# Mutating a minibinder against a bacterial acyl-CoA thioesterase

The target is a bacterial acyl-CoA thioesterase.

Target sequence: METTLDIIVRSTEIDVNGHVNNAKYLEYLEWGREEWYEACSLSYETFGALGIQTVTVNININYRKECKQGEHLSVSCRPAKMGRSSYVLQQEIRNGQGELCADALVTSVTMDSTTRTSREAPEELRKFFTSKDE

Starting binder sequence: DDEEELEKFIAEAREIAEKLLEKGQEIFIIARYPDEDSDYAQVEILDDDGNVLLRAEIAESLIDELNERIMEEFD

The two are predicted to dock like this:
């Protein structure tokens, strides 16, 4: 499952040099992940019913090209790697010319809501990280 | 040296992560890559409000090891 979220850069998202603030890239990535979870039917309520919360614990981001006010950006999100309780989503931000502005690997963990310890990822999530060997 | 910086970061990061998880807050260990000419990545831990709780420069050659060790902490 791969999703794409379309965004238009607004004036309030620009630093003093006329470019997208780095912290705003992280926010765009978060919105892209929310789109992916929605497409996968993995709402906060769904995880709550399983006694699970997800926690983002690591973001590797490469800032490759600056984005400007008024640009149309696409934020992609796809499954990259699944461990026992940890998983990686791969994300890219591209401008309207298809140029790569940022790319990221986002590591999250499924946590037991009661014990606050890591817990094996549920099948509802794991199924989207299909290996060809099944 | 570079490996000592990685170990120091992991030790301090573990303490911070435990506190944030007890509060139900997300943990952001962010490895930023400046342009391709840099030998070091900027790595930060942020709280939910975007405040930097810990900052280090970690050698680019060690970022894959950092990422592996983060996953191992939870797996």
């Amino acid at each position: 499952m791969e999703t794409t979220l379309d965004i238009i850069v607004r004036s309030t998202e620009i630093d003093v040099n006329g470019h997208v603030n780095n912290a705003k890239y992280l926010e765009y990535l978060e919105w892209g992940r929310e789109e992916w979870y929605e497409a996968c039917s993995l709402s906060y309520e769904t995880f709550g019913a399983l006694g699970i919360q997800t926690v983002t614990v690591n973001i590797n981001i490469n800032y490759r090209k600056e984005c400007k006010q008024g640009e149309h950006l696409s934020v992609s999100c796809r499954p990259a790697k699944m461990g026992r309780s940890s998983y990686v989503l791969q994300q890219e931000i591209r401008n309207g010319q298809g140029e790569l502005c940022a790319d990221a690997l986002v590591t999250s963990v499924t946590m037991d809501s009661t014990t606050r310890t890591s817990r094996e990822a549920p099948e509802e999530l794991r199924k989207f990280f299909t290996s060809k060997d099944e | 040296d570079d490996e000592e910086e990685l170990e120091k970061f992991i030790a301090e990061a573990r303490e911070i992560a435990e506190k944030l998880l007890e509060k139900g807050q997300e943990i952001f260990i962010i490895a930023r890559y400046p342009d391709e000419d840099s030998d070091y990545a900027q790595v930060e831990i942020l709280d939910d409000d975007g405040n930097v709780l810990l900052r280090a420069e970690i050698a680019e050659s060690l970022i894959d090891e950092l990422n592996e060790r983060i996953m191992e902490e939870f797996d």

The structures and all effects on binding described here are computed, not measured.

## Trial 1: I27M + R32I + M71Y

I27M + R32I + M71Y gives higher predicted affinity than the starting design and becomes the parent, the design on which the next mutations are made. On the binder's strand, R32 only rests against target Y63, whereas I32 makes backbone hydrogen bonds with target I61 and Y63 and lies against N62. In the preceding loop, M27 gives up the backbone bond of I27 to target T56 but covers T56, V57 and I59. Together these changes suggest that the binder's strand pairs with the target's in a shifted register.

On the binder's second helix, Y71 keeps the methionine's contacts with target K81, S86 and V88, reaches T107, and hydrogen bonds to S86 and the G83 backbone. A ring with a polar tip plausibly suits this partly apolar, partly polar site, though the gain cannot be assigned to any one mutation.

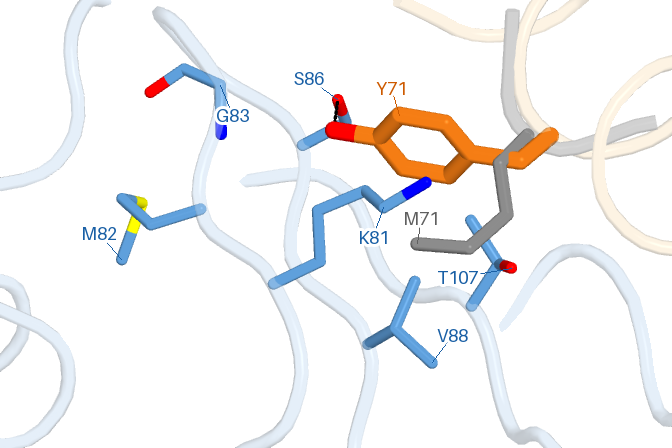
M71Y with the old binder laid onto the new pose, showing the old side chain in gray, the new one in orange, and target K81, G83, S86, V88 and T107 in blue. Throughout, dashed lines are the polar contacts of just the one model drawn; the description keeps to bonds found in a majority of the models.

## Trial 2: I10V + F74Y

With I10V + F74Y, predicted affinity is higher again, and both mutations are carried forward. Binder position 10, on the first helix, has no lasting contact with the target as either residue. On the second helix, Y74 stays against target V57 and T107, leaves N58, and gains a backbone hydrogen bond to S86, while binder D75 loses its own bond to that serine. Position 74 is the likelier source of the gain because it lies at the interface, but the two mutations are not tested apart.

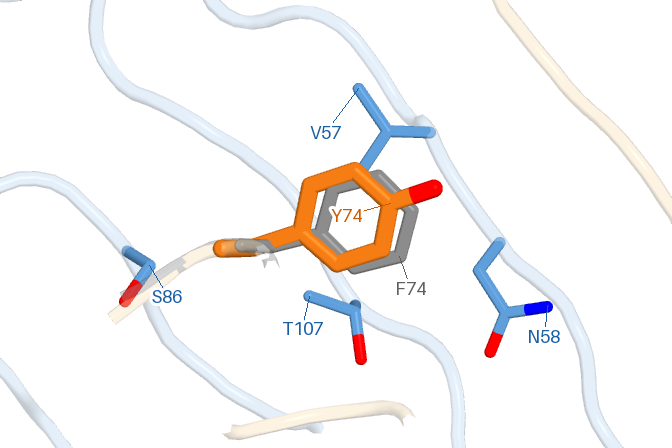
F74Y beside target V57, N58, S86 and T107.

## Trial 3: F28Q + P34T

F28Q + P34T makes predicted affinity much lower, so the parent stays. Binder F28 pairs its backbone with target V57 and I59 and leans on N58, while binder P34, just past the strand's other end, touches target R64. The variant cannot be placed reliably on the target. Glutamine could make the same backbone bonds, so the cause may be loss of the aromatic ring, loss of proline's rigidity, or both.

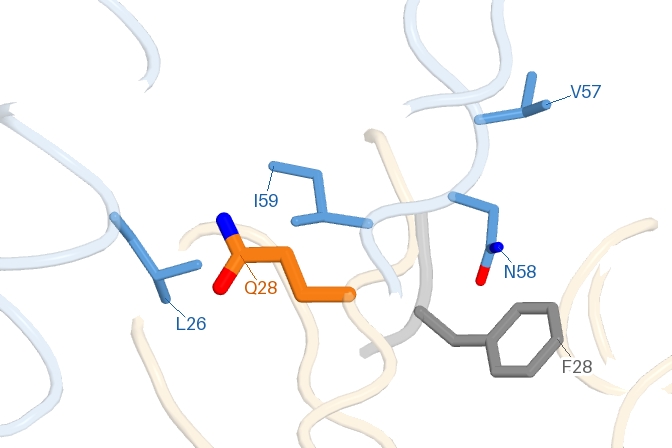
F28Q with target L26, V57, N58 and I59.

## Trial 4: F28S + I29Y + I32M

Predicted affinity is far lower for F28S + I29Y + I32M, and the set is dropped. All three sit on the binder's strand, where F28 and I32 pair with the target's backbone and I29 touches L26 on a target helix. No trustworthy binding mode emerges for the variant. Serine removes a large apolar surface, and replacing two β-branched isoleucines may weaken the strand's preference for an extended shape.

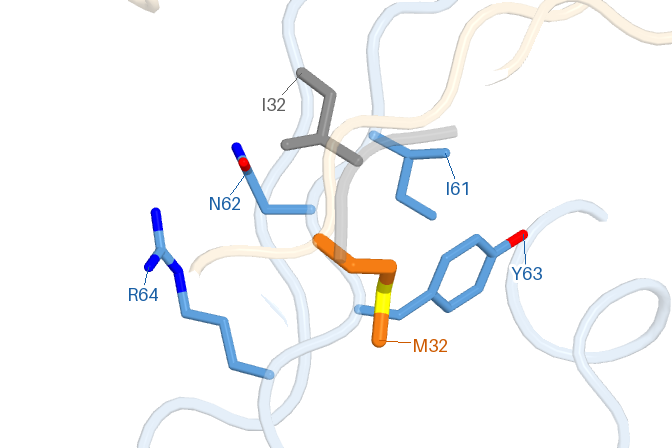
I32M, with the variant laid onto the parent's pose, near target I61, N62, Y63 and R64.

## Trial 5: E26L + I29L + D75W

E26L + I29L + D75W also has much lower predicted affinity and is not kept. In the parent, binder E26 contacts target V55, binder I29 contacts target L26, and the binder's terminal D75 grazes target G83, R84 and S86. The variant's position is too uncertain to read new contacts from. A bulky indole may fit poorly where a small acid meets the target's loop, but either leucine could also contribute.

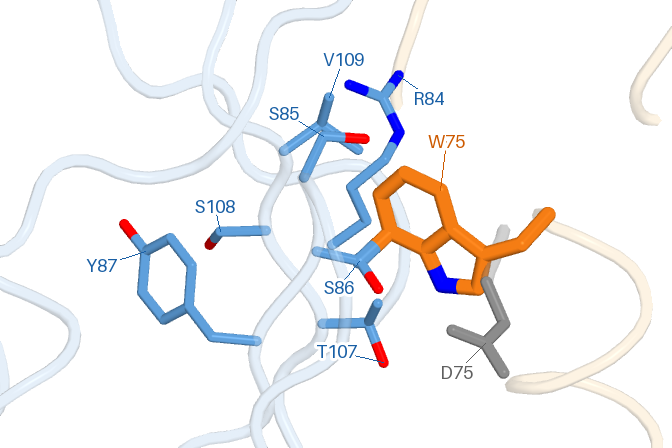
D75W near target R84, S85, S86, T107 and V109.

## Trial 6: M27Y

M27Y alone leaves predicted affinity much lower, so methionine stays. Y27 lies against the same target residues as M27, namely T56, V57 and I59. Elsewhere, binder E26 loses contact with target V55, and the hydrogen bond to target S86 passes from binder Y74 back to D75. These modest changes hardly explain so large a loss. One possibility is that flexible methionine follows the target's surface more closely than a rigid ring can.

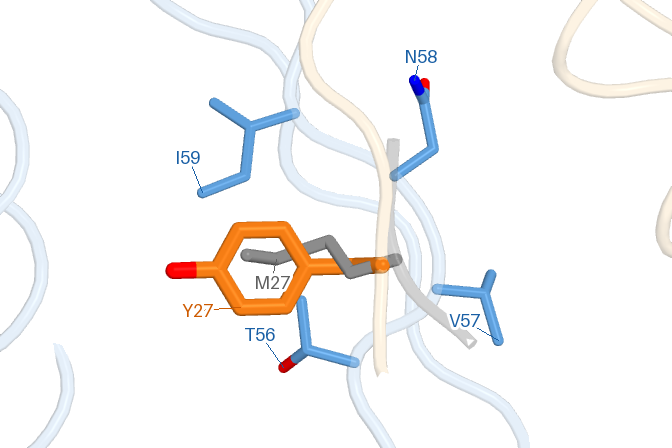
M27Y against target T56, V57, N58 and I59.

## Trial 7: M27I + I32R

M27I + I32R restores two starting residues, and predicted affinity falls far below that of the parent, which is retained. The parent's M27 covers target T56, V57 and I59, and its I32 pairs with target I61 and Y63, whereas the variant has no dependable placement. Binder Y71 and Y74 are still present, so they do not appear sufficient to hold the interface. At least one of M27 and I32 matters in this background.

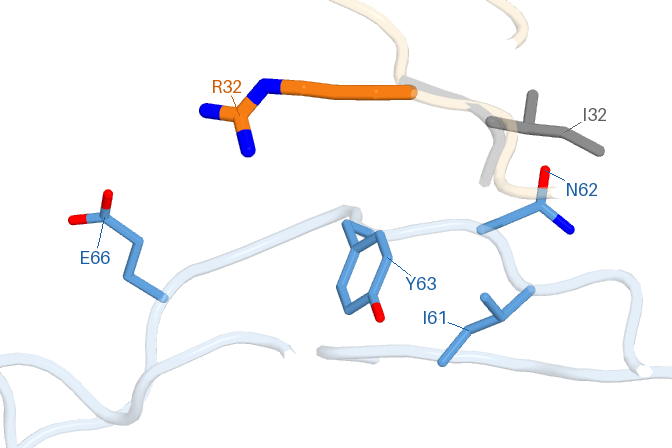
I32R, with the variant laid onto the parent's pose, beside target I61, N62, Y63 and E66.

## Trial 8: F28Y + N67M

The pair F28Y + N67M sharply lowers predicted affinity and is discarded. Binder F28 lies against target N58, and N67, on the binder's second helix, hydrogen bonds to target N60 and touches L105. Where the variant sits is unclear. Methionine cannot replace the amide's hydrogen bond, and the added hydroxyl at position 28 may lack room or a partner, so either mutation could be responsible.

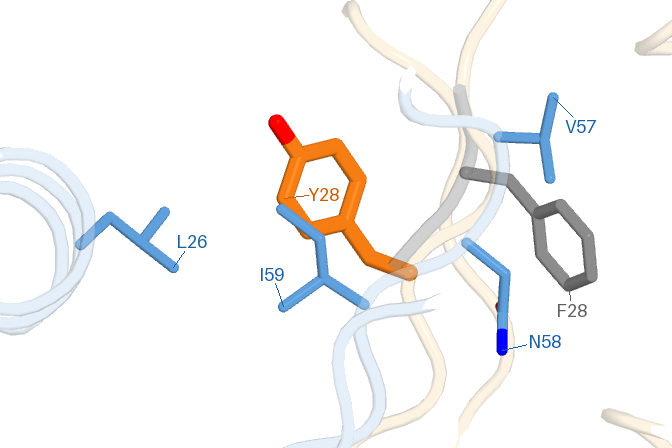
F28Y with target L26, V57, N58 and I59.

## Trial 9: N67R + I70T

For N67R + I70T, predicted affinity is lower, and the parent is unchanged. Binder N67 bonds to target N60, and binder I70 skims target N58 and N60. The variant docks differently, with neither R67 nor T70 in steady contact. Arginine may be too long for the space asparagine fills, while threonine may alter how the helix sits against the rest of the binder.

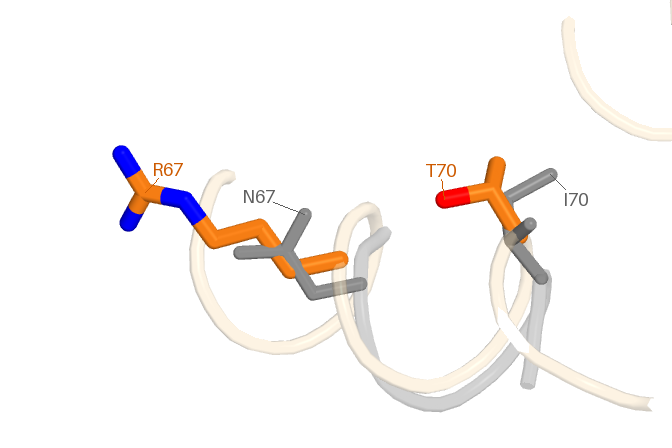
N67R + I70T with the old binder laid onto the new pose, and no target residue near enough to draw.

## Trial 10: A31L

The single mutation A31L gives much lower predicted affinity and is set aside. A31, on the binder's strand, sits against target Y63, between binder I30 and I32, which both pair with the target's backbone. With leucine, no reliable complex is predicted. The likely reading is steric: a methyl group fits here, and a larger side chain may push the strands apart or disturb the binder's fold.

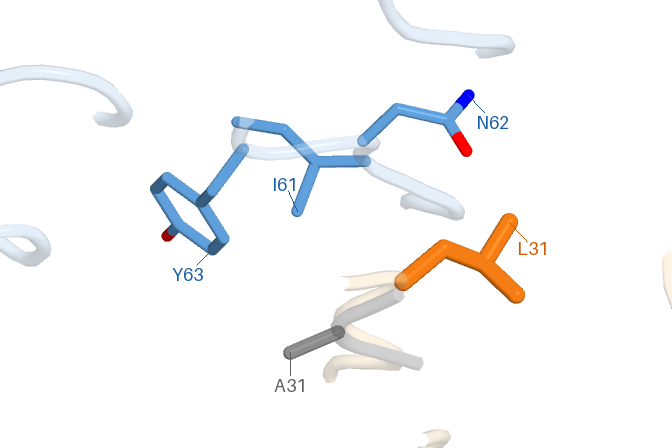
A31L, with the variant laid onto the parent's pose, next to target I61, N62 and Y63.

## Trial 11: E26Y + A31M + Y71L

Predicted affinity drops steeply with E26Y + A31M + Y71L, and none of the three is kept. Binder Y26 touches target V55 as the glutamate does, and binder M31 reaches target I61 as well as Y63. Binder L71 retains target V88 and T107 but loses K81 and the hydrogen bonds to G83 and S86. That is the most visible loss, although A31L suggests that bulk at position 31 may be costly even when it adds contact.

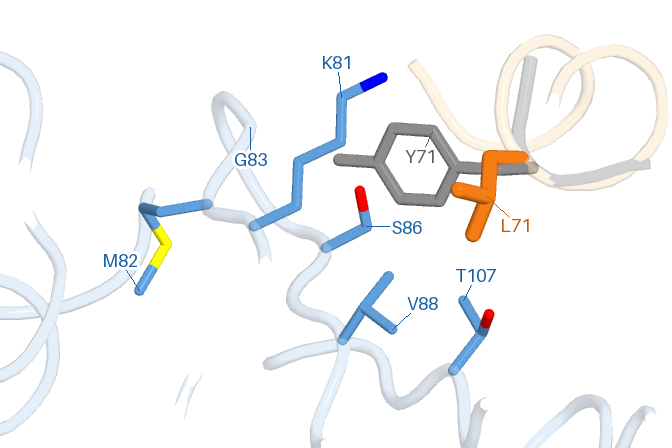
Y71L among target K81, G83, S86, V88 and T107.

## Trial 12: E26V + M27K + I30Y

E26V + M27K + I30Y is much lower in predicted affinity, leaving the parent in place. Binder V26 touches target V57 as well as V55, and binder Y30 preserves the isoleucine's backbone pairing with target I59 and I61. Binder K27, however, loses target I59 and only brushes T56 and V57, as might be expected of a charged group on a largely apolar patch. The second helix also seems to loosen, since binder Y71 and Y74 both lose their hydrogen bonds to target S86.

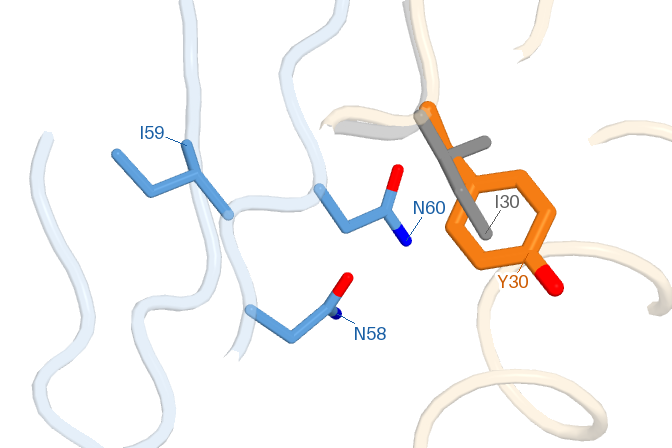
I30Y alongside target N58, I59 and N60.

## Trial 13: M27W + E68Q

With M27W + E68Q, predicted affinity is far lower, and the parent stands. Binder W27 leaves the methionine's patch on target T56, V57 and I59 and makes only a glancing contact with T107. On the second helix, Q68 loses the glutamate's light contact with target K81. Binder F28 also loses its backbone bond to target V57, and binder Y33 its hydrogen bond to target N22. An oversized indole unseating the strand would fit these changes, though removing the charge at position 68 may add to the cost.

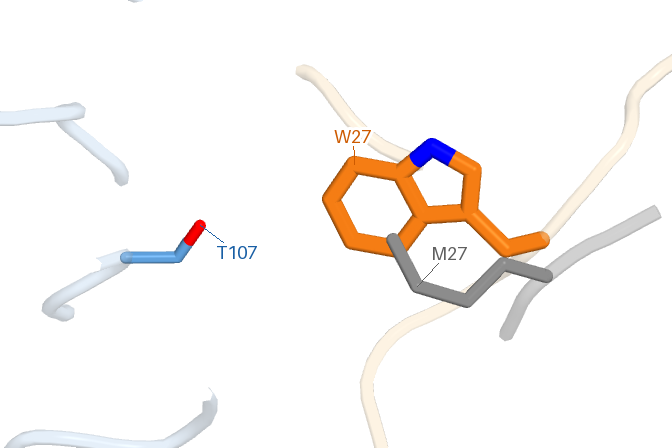
M27W with the old binder laid onto the new pose, near target T107.

## Trial 14: P34D

P34D on its own lowers predicted affinity greatly, so proline is retained. In the loop after the binder's strand, P34 rests against target R64. Aspartate might seem a natural partner for that arginine, but the binder adopts a different pose in which D34 meets target R116. Proline's restricted backbone may be what keeps the end of the strand in position.

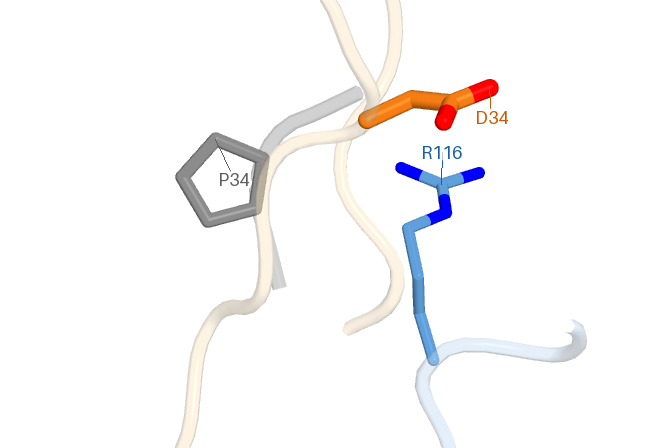
P34D with the old binder laid onto the new pose, beside target R116.

## Trial 15: E26P

E26P yields higher predicted affinity, and this variant becomes the parent. In the loop before the binder's strand, E26 lies against target V55, whereas P26 only lightly touches target V55 and V57. The contacts do not explain the gain. Proline may stiffen the loop in a shape that presents binder M27 and F28 well, something the leucine, tyrosine and valine tried here in combinations would be less able to do.

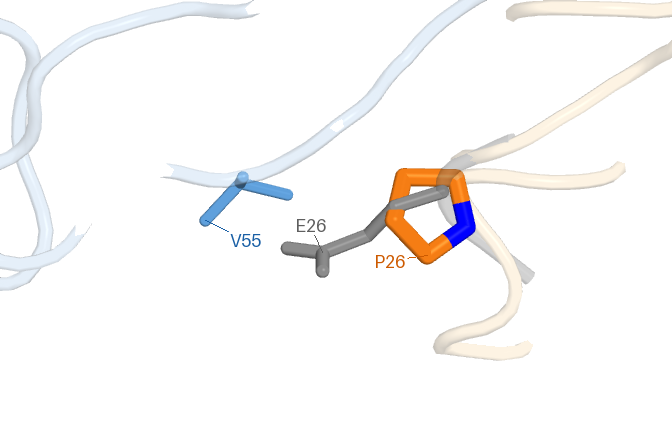
E26P next to target V55.

## Trial 16: I32R + Y71M + Y74F

I32R + Y71M + Y74F returns three positions to their starting residues, gives much lower predicted affinity, and is not adopted. Binder R32 touches target Y63 but loses the backbone pairing with I61 and Y63. Binder M71 keeps target K81 and V88 without the tyrosine's hydrogen bonds, and binder F74 exchanges target T107 for N58. Meanwhile, binder M27 gives up its packing and pairs its backbone with target V57 and I59, the partners of binder F28 in the parent. The strand therefore appears to slip by one residue, consistent with the register change inferred in trial 1.

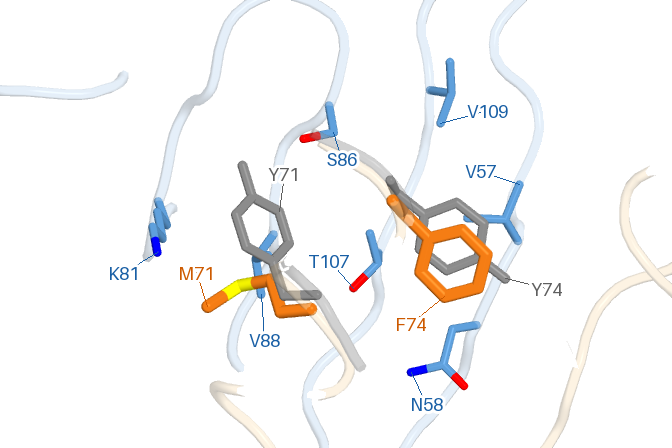
Y71M + Y74F with target V57, N58, K81, S86, V88, T107 and V109.

## The final design

The best design is the parent from trial 15, carrying I10V + E26P + I27M + R32I + M71Y + F74Y. Its predicted affinity is much higher than that of the starting design, and its interface is modelled with confidence.

Final binder sequence: DDEEELEKFVAEAREIAEKLLEKGQPMFIIAIYPDEDSDYAQVEILDDDGNVLLRAEIAESLIDELNERIYEEYD

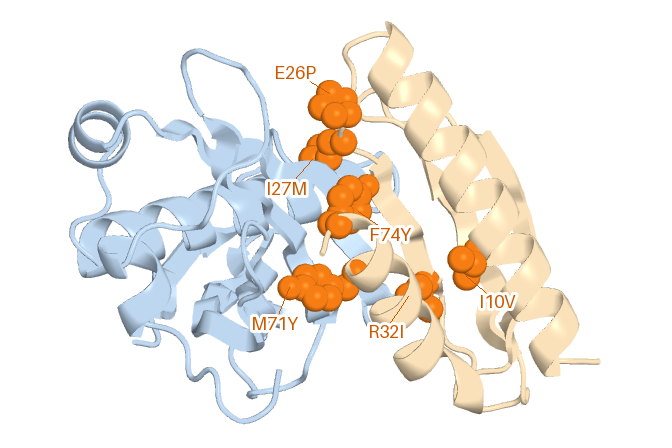
The whole final complex, with the target in pale blue, the binder in pale orange, and side chains that differ from the start as orange spheres.

## What this target wants from a binder

The predictions favor a binder strand that pairs with the target's strand from V57 to Y63, through the backbones of binder F28, I30 and I32. They prefer mostly apolar side chains along it, with a small alanine at position 31 facing target Y63. Flexible methionine at binder position 27 suits the patch formed by target T56, V57 and I59, and proline is favored in both flanking loops, at 26 and 34.

On the binder's second helix, the favored design has tyrosine at 71 for packing and hydrogen bonds around target G83 and S86, and another at 74 against target V57 and T107. Binder N67 offers an amide to target N60, and binder E68 forms a salt bridge with target K81. These helix preferences are less certain because they come from combined mutations.

The clearest things to avoid, each lowering predicted affinity on its own, are tyrosine at binder position 27, leucine at 31 and aspartate at 34. Combined mutations also argue against lysine or tryptophan at 27, replacing F28 or N67, arginine at 32, and giving up the tyrosine at 71.